# Shaping a nanobody against ribosomal protein bL9

The target is protein bL9 of the large ribosomal subunit from Candidatus Vogelbacteria, possibly just one domain of it.

Target sequence: MKVILLKNVPRVGERYEIKEVAPGYARNILFRQNLALPVTPENLKKAKTWQAGRERERAGGEELAETAAKKLTGYTLPMLAKASAEGHLFAGLDKNEVVSALTKETGIKLTAEALALAKPIKSLGLHQLSARLTGGREVQFQILVSPEK

The site is a patch of beta strands, bordered by a loop and helices. Our binder is a 124-residue nanobody.

Starting sequence: QVQLQESGGGLVQAGGSLRLSCAASEHTSGINVMGWFRQAPGKEREFVAAIFLSNDATYYADSVKGRFTISRDNAKRTQYLQMSSLKPEDTAVYYCAADDRRNFDEKPESFDYWGQGTQVTVSS

Backbone model:
């Protein structure tokens, strides 16, 4: 019999898919545990609405990630920091400071965890960085750390 | 379309100072970095200095660090290159350049907009 999945079911299918399953399995496991609905005209109409909503959300997230990736790829983020005459920063620049500066300069909002920065930046000059954007896309950019007057 | 106009070039004695200016025809939101390149006869165009318009962050070629200072006046849409302790090796045509926020590196290909150039000659 055909059923509409309400959740991901291992070895059967993903949420909102329509799958053919054995009638006994559907009645005794899937329906009893609220993991699926029987295919009816009313339930098909609901499933189409749910699938359309899910597809719209996924497509929207992918567009935002693609736009951010195009803006950030190869971008140079200028940052000011207080440094010694030898170019050593008095206070290192951490992920939070980089994310804040990036948002101010570009409007791109990242979590600190999105940046591949293992240790704070402690020197002036050009530094290569990578970020993982929404949807798992990875981009390369750089920062230029210049002395604060 | 941005147009850049340099001024302030000329002849100067070694050890002297000179200030170059570069005026932009209009303020545009697409320009994020301005800078200077130079070209001596028979050589390739080389990077000198850059300034980022969002926060005045600066970057200098090693050959001019400590001798040259780049700055700007946003109200006048003008950037400046203050050159001090000039050497005969600094003799070149100096070009103002601008770019719209892409890759920054020390390469001329990274800059979309260019001035016509101004001659600087340093005599010994």

Numbering is sequential along each chain rather than by antibody convention. The target's strands present Thr76, Pro78, Leu80, Leu126, Gln142, Leu144 and Ser146; its loop carries Thr73, Gly74 and Tyr75; its helices supply Lys70, Lys71 and Glu105. The nanobody initially touches the site through two of its binding loops, CDR2 and CDR3.

Each step modifies the parent sequence, meaning the best design so far. However plausible they look, all structures and outcomes here are computed, not measured.

## Step 1: Glycine in place of Ser54, histidine in place of Tyr59

Does this pair weaken or strengthen the association with the target?

Result: It is predicted to weaken it greatly.

In the parent's CDR2, Ser54 hydrogen-bonds to target Glu105, and Tyr59 rests against target Leu126 and Leu144. The variant cannot be placed reliably on the target, and this step cannot apportion the blame.

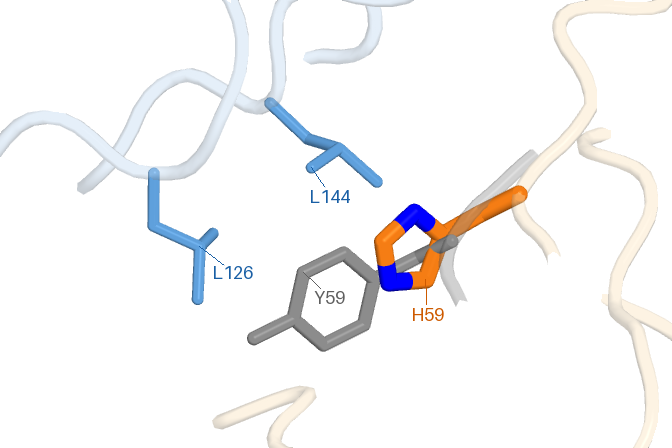
Histidine in place of Tyr59 near target Leu126 and Leu144, with the old side chain gray, the new one orange and target residues blue. Each close-up shows one of several predicted models, with close polar atoms joined by dashes; the discussion ignores those that don't recur across predictions.

## Step 2: Tyrosine in place of Phe104

Would this variant bind better or worse than the parent sequence?

Result: Far worse, by prediction.

Phe104 in CDR3 lies against target Thr76, while its backbone hydrogen-bonds to Thr76 and Gln142. Tyrosine leaves the binding arrangement uncertain, perhaps because its hydroxyl finds neither room nor a partner.

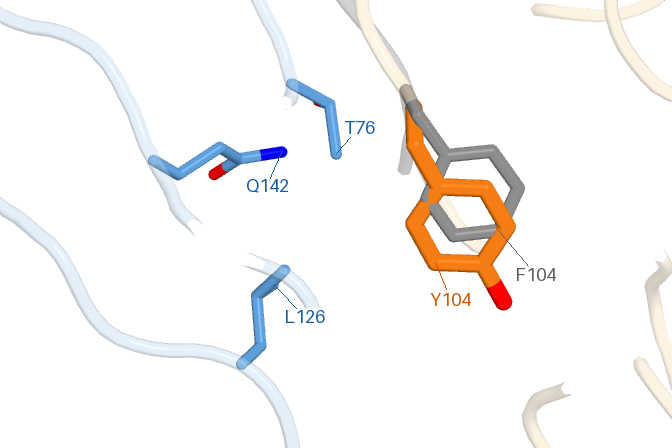
Tyrosine in place of Phe104, with target Thr76, Leu126 and Gln142.

## Step 3: Valine in place of Asn55

Would this replacement hurt how the binder sticks?

Result: No, it should actually help, and valine is carried forward.

Asparagine's hydrogen bond to the backbone of target Pro78 disappears, but valine still touches Pro78 and Leu80. A small nonpolar side chain probably suits these nonpolar neighbors better.

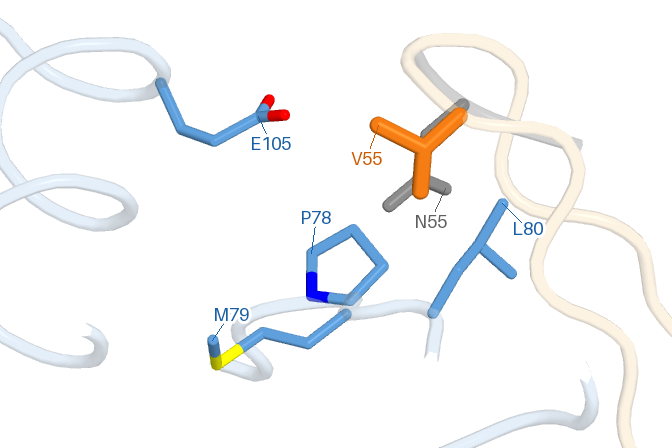
Valine in place of Asn55, with target Pro78, Met79, Leu80 and Glu105.

## Step 4: Isoleucine in place of Thr58

If this variant were made, would it lose grip?

Result: Yes, its modelled grip loosens sharply.

Binder Thr58 bonds through its backbone to target Ser146. Isoleucine could in principle do likewise, yet no dependable complex emerges, suggesting that threonine's smaller size or hydroxyl matters.

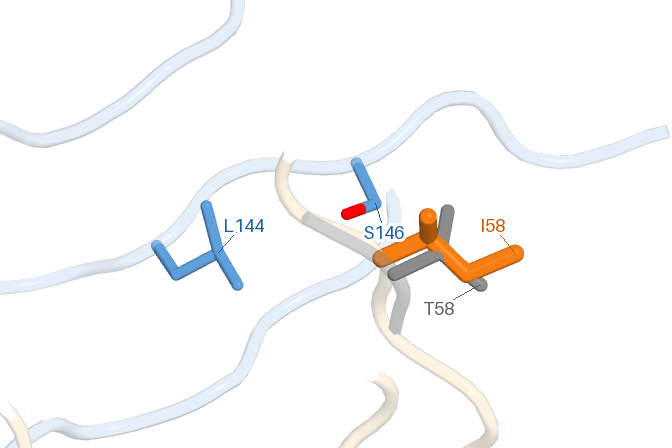
Isoleucine in place of Thr58, with target Leu144 and Ser146.

## Step 5: Valine in place of Met34

Which way does affinity move with this CDR1 replacement?

Result: Downward, in the prediction.

Neither side chain touches the target consistently, so contacts do not explain the loss. Methionine may support the binding loops from within.

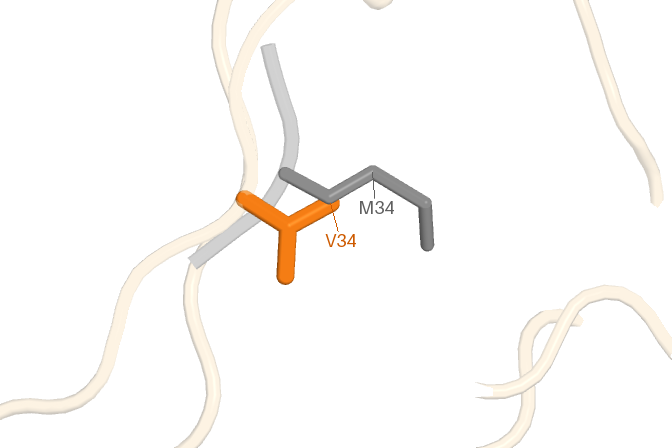
Valine in place of Met34, with no target residue close enough to draw.

## Step 6: Valine in place of Phe52

Is there any binding penalty from valine here?

Result: Yes, a large predicted penalty.

Phe52 in CDR2 spans target Thr76, Pro78 and Leu144. With valine, the nanobody finds no convincing position, plausibly because the short side chain cannot cover that surface.

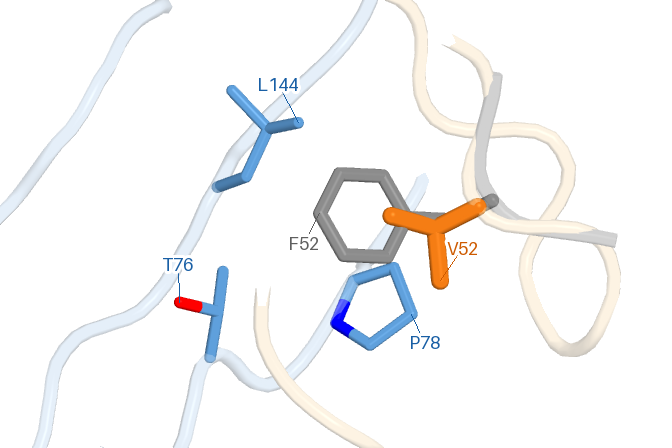
Valine in place of Phe52, overlaid on the parent's pose, with target Thr76, Pro78 and Leu144.

## Step 7: Phenylalanine in place of Val55

Does a ring here weaken or strengthen the association?

Result: It greatly weakens the computed association.

Binder Val55 fits against target Pro78 and Leu80, whereas the phenylalanine variant has no trustworthy placement. Being nonpolar is apparently not enough: the side chain probably must also be compact.

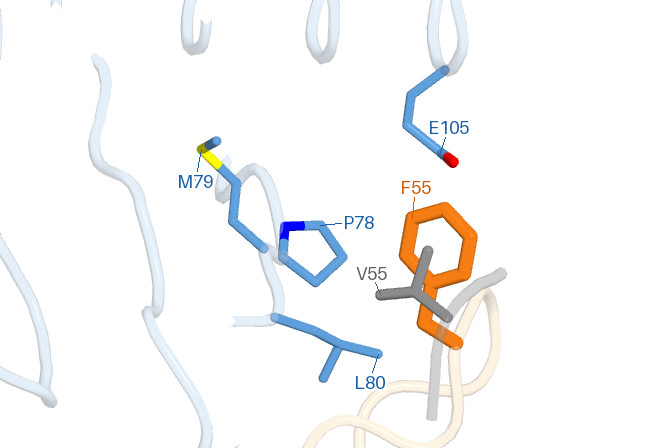
Phenylalanine in place of Val55, with target Pro78, Met79, Leu80 and Glu105.

## Step 8: Glycine in place of Ser54

With this replacement alone, would binding be better or worse than the parent's?

Result: Predicted binding is worse.

The hydrogen bond to target Glu105 goes, and a new contact between binder Phe104 and target Leu126 does not appear to compensate. The loss is milder than in step 1, hinting that histidine also did harm there, although the parents differ.

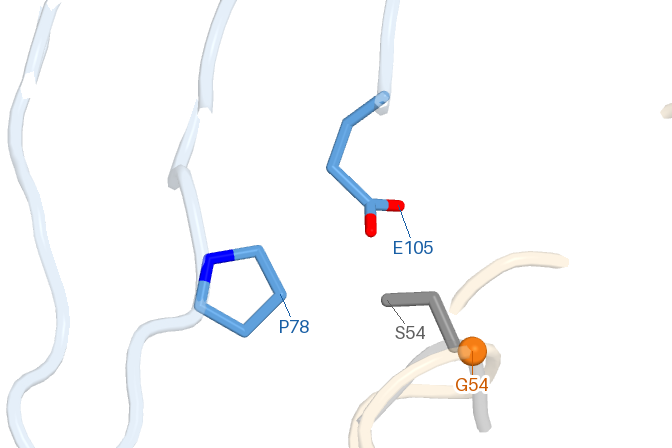
Glycine in place of Ser54, with target Pro78 and Glu105.

## Step 9: Lysine in place of Asn103

Would this CDR3 replacement hurt how the binder sticks?

Result: No, it is expected to help, and lysine joins the parent sequence.

Asparagine only grazes the target's loop; lysine hydrogen-bonds to the backbone of its Thr73 and lies against Gly74, probably thanks to longer reach. Elsewhere, binder Thr58 gains a hydrogen bond to target Ser146, and binder Arg102 and Phe104 gain contacts with target Thr76.

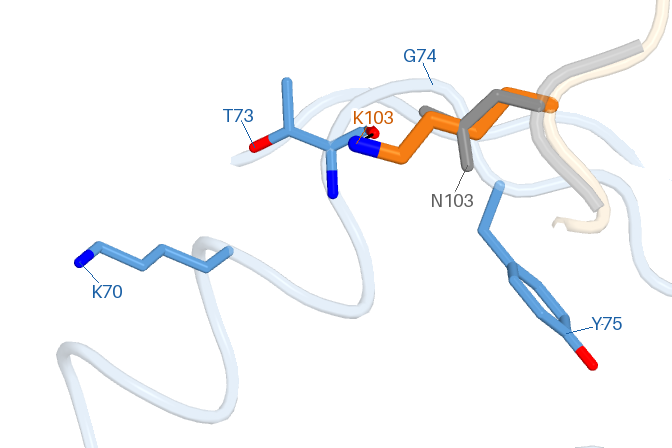
Lysine in place of Asn103, with target Lys70, Thr73, Gly74 and Tyr75.

## Step 10: Arginine in place of Asn32, tyrosine in place of Phe111

If this variant were made, would it lose grip?

Result: No, its predicted grip tightens, and both replacements stay.

Asn32 in CDR1 has no lasting target contact. Arginine lies against target Tyr75, hydrogen-bonds to it and to the Thr76 backbone, and forms a salt bridge with Glu105. Binder Arg102 trades some contacts with target Tyr75, Thr76 and Pro78 for a bond to the Lys70 backbone. Binder position 111 makes no steady contact either way, so arginine is the likelier contributor, though this step does not isolate it.

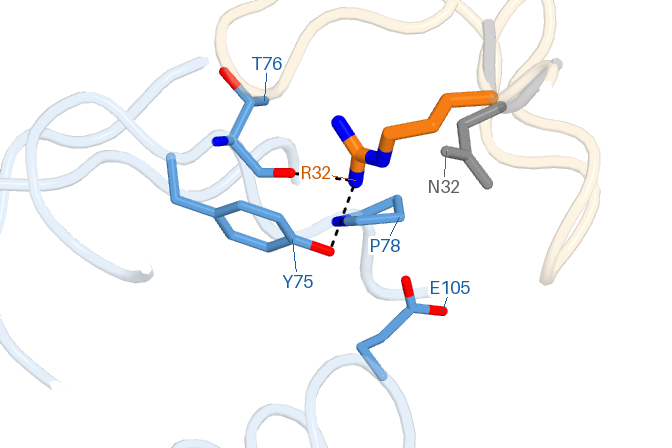
Arginine in place of Asn32, with target Tyr75, Thr76, Pro78 and Glu105.

## Step 11: Tryptophan in place of Arg32, glutamine in place of Arg102

Which way does affinity move with this pair?

Result: Steeply downward, as modelled.

Tryptophan merely touches target Thr76, giving up Arg32's hydrogen bonds and salt bridge. Glutamine keeps Arg102's contact with target Tyr75 and backbone pairing with Thr76, but loses Lys70, Lys71 and Thr73. Binder Phe52 also slips off target Thr76. Either replacement, or both, could be responsible.

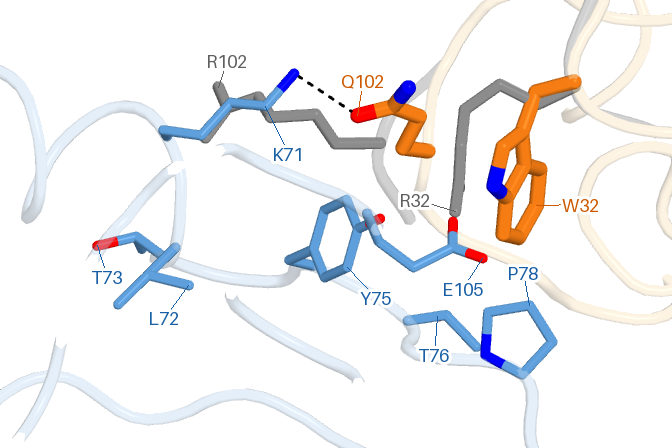
Tryptophan in place of Arg32 and glutamine in place of Arg102, with target residues including Lys71, Thr73, Tyr75, Thr76 and Glu105.

## Step 12: Threonine in place of Asp99

Any binding penalty from this CDR3 replacement?

Result: None; it is a predicted bonus, and threonine is kept.

Neither residue holds a contact with the target, so the interface offers no direct explanation. Removing a negative charge might help the loop settle.

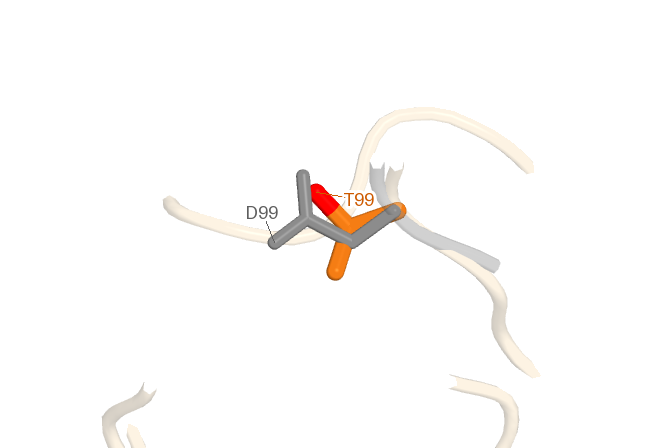
Threonine in place of Asp99, with no target residue close enough to draw.

## Step 13: Leucine in place of Phe52

Does leucine weaken or strengthen the association?

Result: It weakens the predicted association.

Leucine retains target Pro78 and Leu144 but misses Thr76, and binder Arg32 loses its salt bridge. Added contacts with target Leu80 and Gly74, from binder Val55 and Lys103, seem insufficient. Together with step 6, this suggests that the ring's breadth matters.

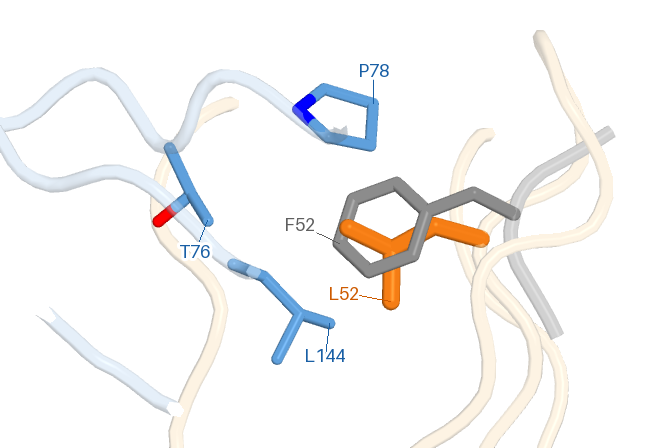
Leucine in place of Phe52, with target Thr76, Pro78 and Leu144.

## Step 14: Lysine in place of Ala57

Would this variant bind better or worse than the parent sequence?

Result: It is expected to bind far worse.

Ala57 in CDR2 sits against target Pro78. With lysine no reliable arrangement appears, perhaps because a long, charged side chain cannot fit this largely nonpolar spot.

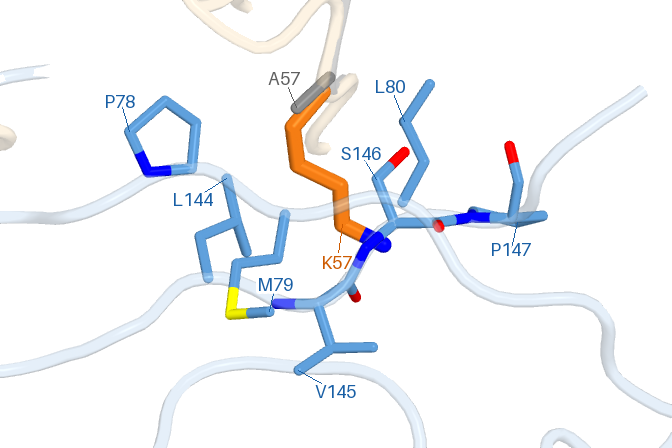
Lysine in place of Ala57, overlaid on the parent's pose, with target residues including Pro78, Leu80, Leu144 and Ser146.

## Step 15: Tyrosine in place of Arg32, glutamine in place of Lys103

Would these replacements hurt how the binder sticks?

Result: Yes, they are predicted to hurt.

Tyrosine still touches target Tyr75 and bonds to the Thr76 backbone, but lacks the salt bridge and the hydrogen bond to Tyr75. Binder Arg102 also releases target Lys70. Glutamine engages target Thr73 and Gly74, whereas Lys103 by now only brushes the target, so suspicion falls on position 32, without proof.

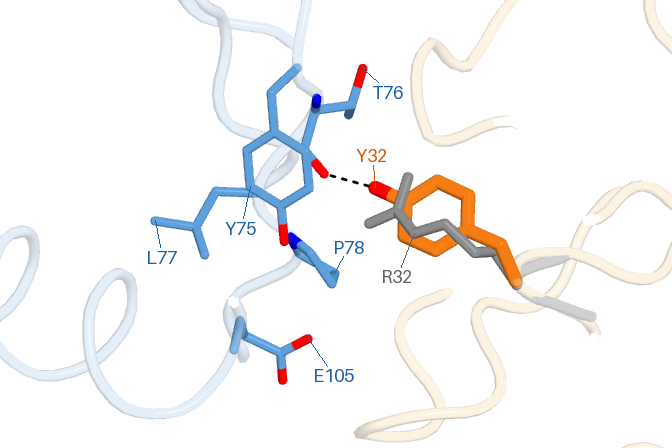
Tyrosine in place of Arg32, with target residues including Tyr75, Thr76 and Glu105.

## Step 16: Histidine in place of Arg32

If this variant were made, would it lose grip?

Result: Yes, its computed grip loosens.

Histidine maintains none of arginine's contacts with target Tyr75, Thr76 and Glu105. Binder Arg102 again loses target Lys70, though binder Lys103 regains target Gly74. This single replacement supports the idea that arginine's reach and charge matter.

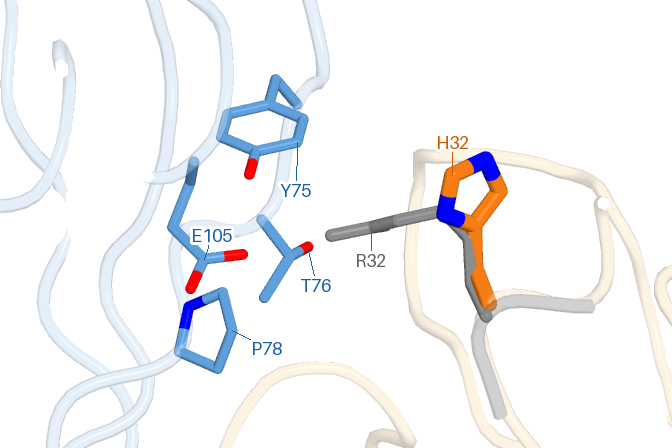
Histidine in place of Arg32, with target Tyr75, Thr76, Pro78 and Glu105.

## What this target wants from a binder

The best design comes from step 12 and carries Arg32, Val55, Thr99, Lys103 and Tyr111. It is predicted to bind far better than the starting nanobody, with a confidently modelled interface.

Final sequence: QVQLQESGGGLVQAGGSLRLSCAASEHTSGIRVMGWFRQAPGKEREFVAAIFLSVDATYYADSVKGRFTISRDNAKRTQYLQMSSLKPEDTAVYYCAATDRRKFDEKPESYDYWGQGTQVTVSS

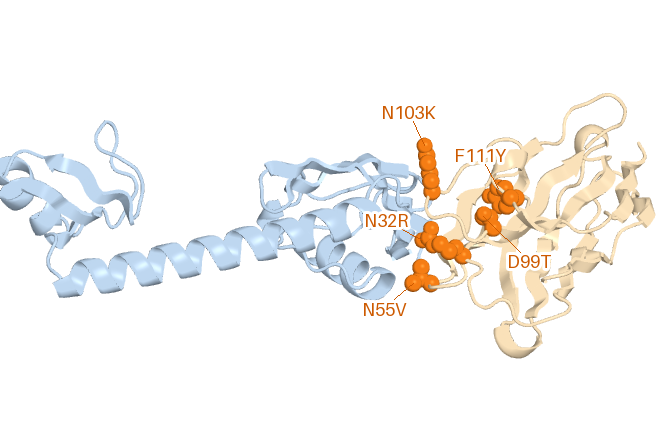
The whole final complex, with the target pale blue, the binder pale orange and side chains that differ from the start as orange spheres.

Over the target's strands, the predictions favor closely fitted side chains in CDR2: broad, aromatic Phe52 with compact Val55 and Ala57 around target Pro78. Binder Tyr59 covers target Leu126 and Leu144, though it is never tested alone. Small hydroxyl-bearing residues suit binder positions 54 and 58, facing target Glu105 and Ser146, and phenylalanine is preferred to tyrosine at binder position 104.

Toward the target's loop and helices, they favor long, positively charged hydrogen-bond donors. Binder Arg32 links target Tyr75, Thr76 and Glu105, while binder Arg102 reaches the backbone of target Lys70, Lys71 and Thr73. Binder Lys103 helps when introduced, although its contacts later fade. Without steadily touching the target, binder Met34 and Thr99 are also preferred to the alternatives tried.

The predictions argue against adding bulk at binder positions 55, 57 and 58, shrinking Phe52, removing Ser54's hydroxyl, or exchanging Arg32 for an aromatic ring.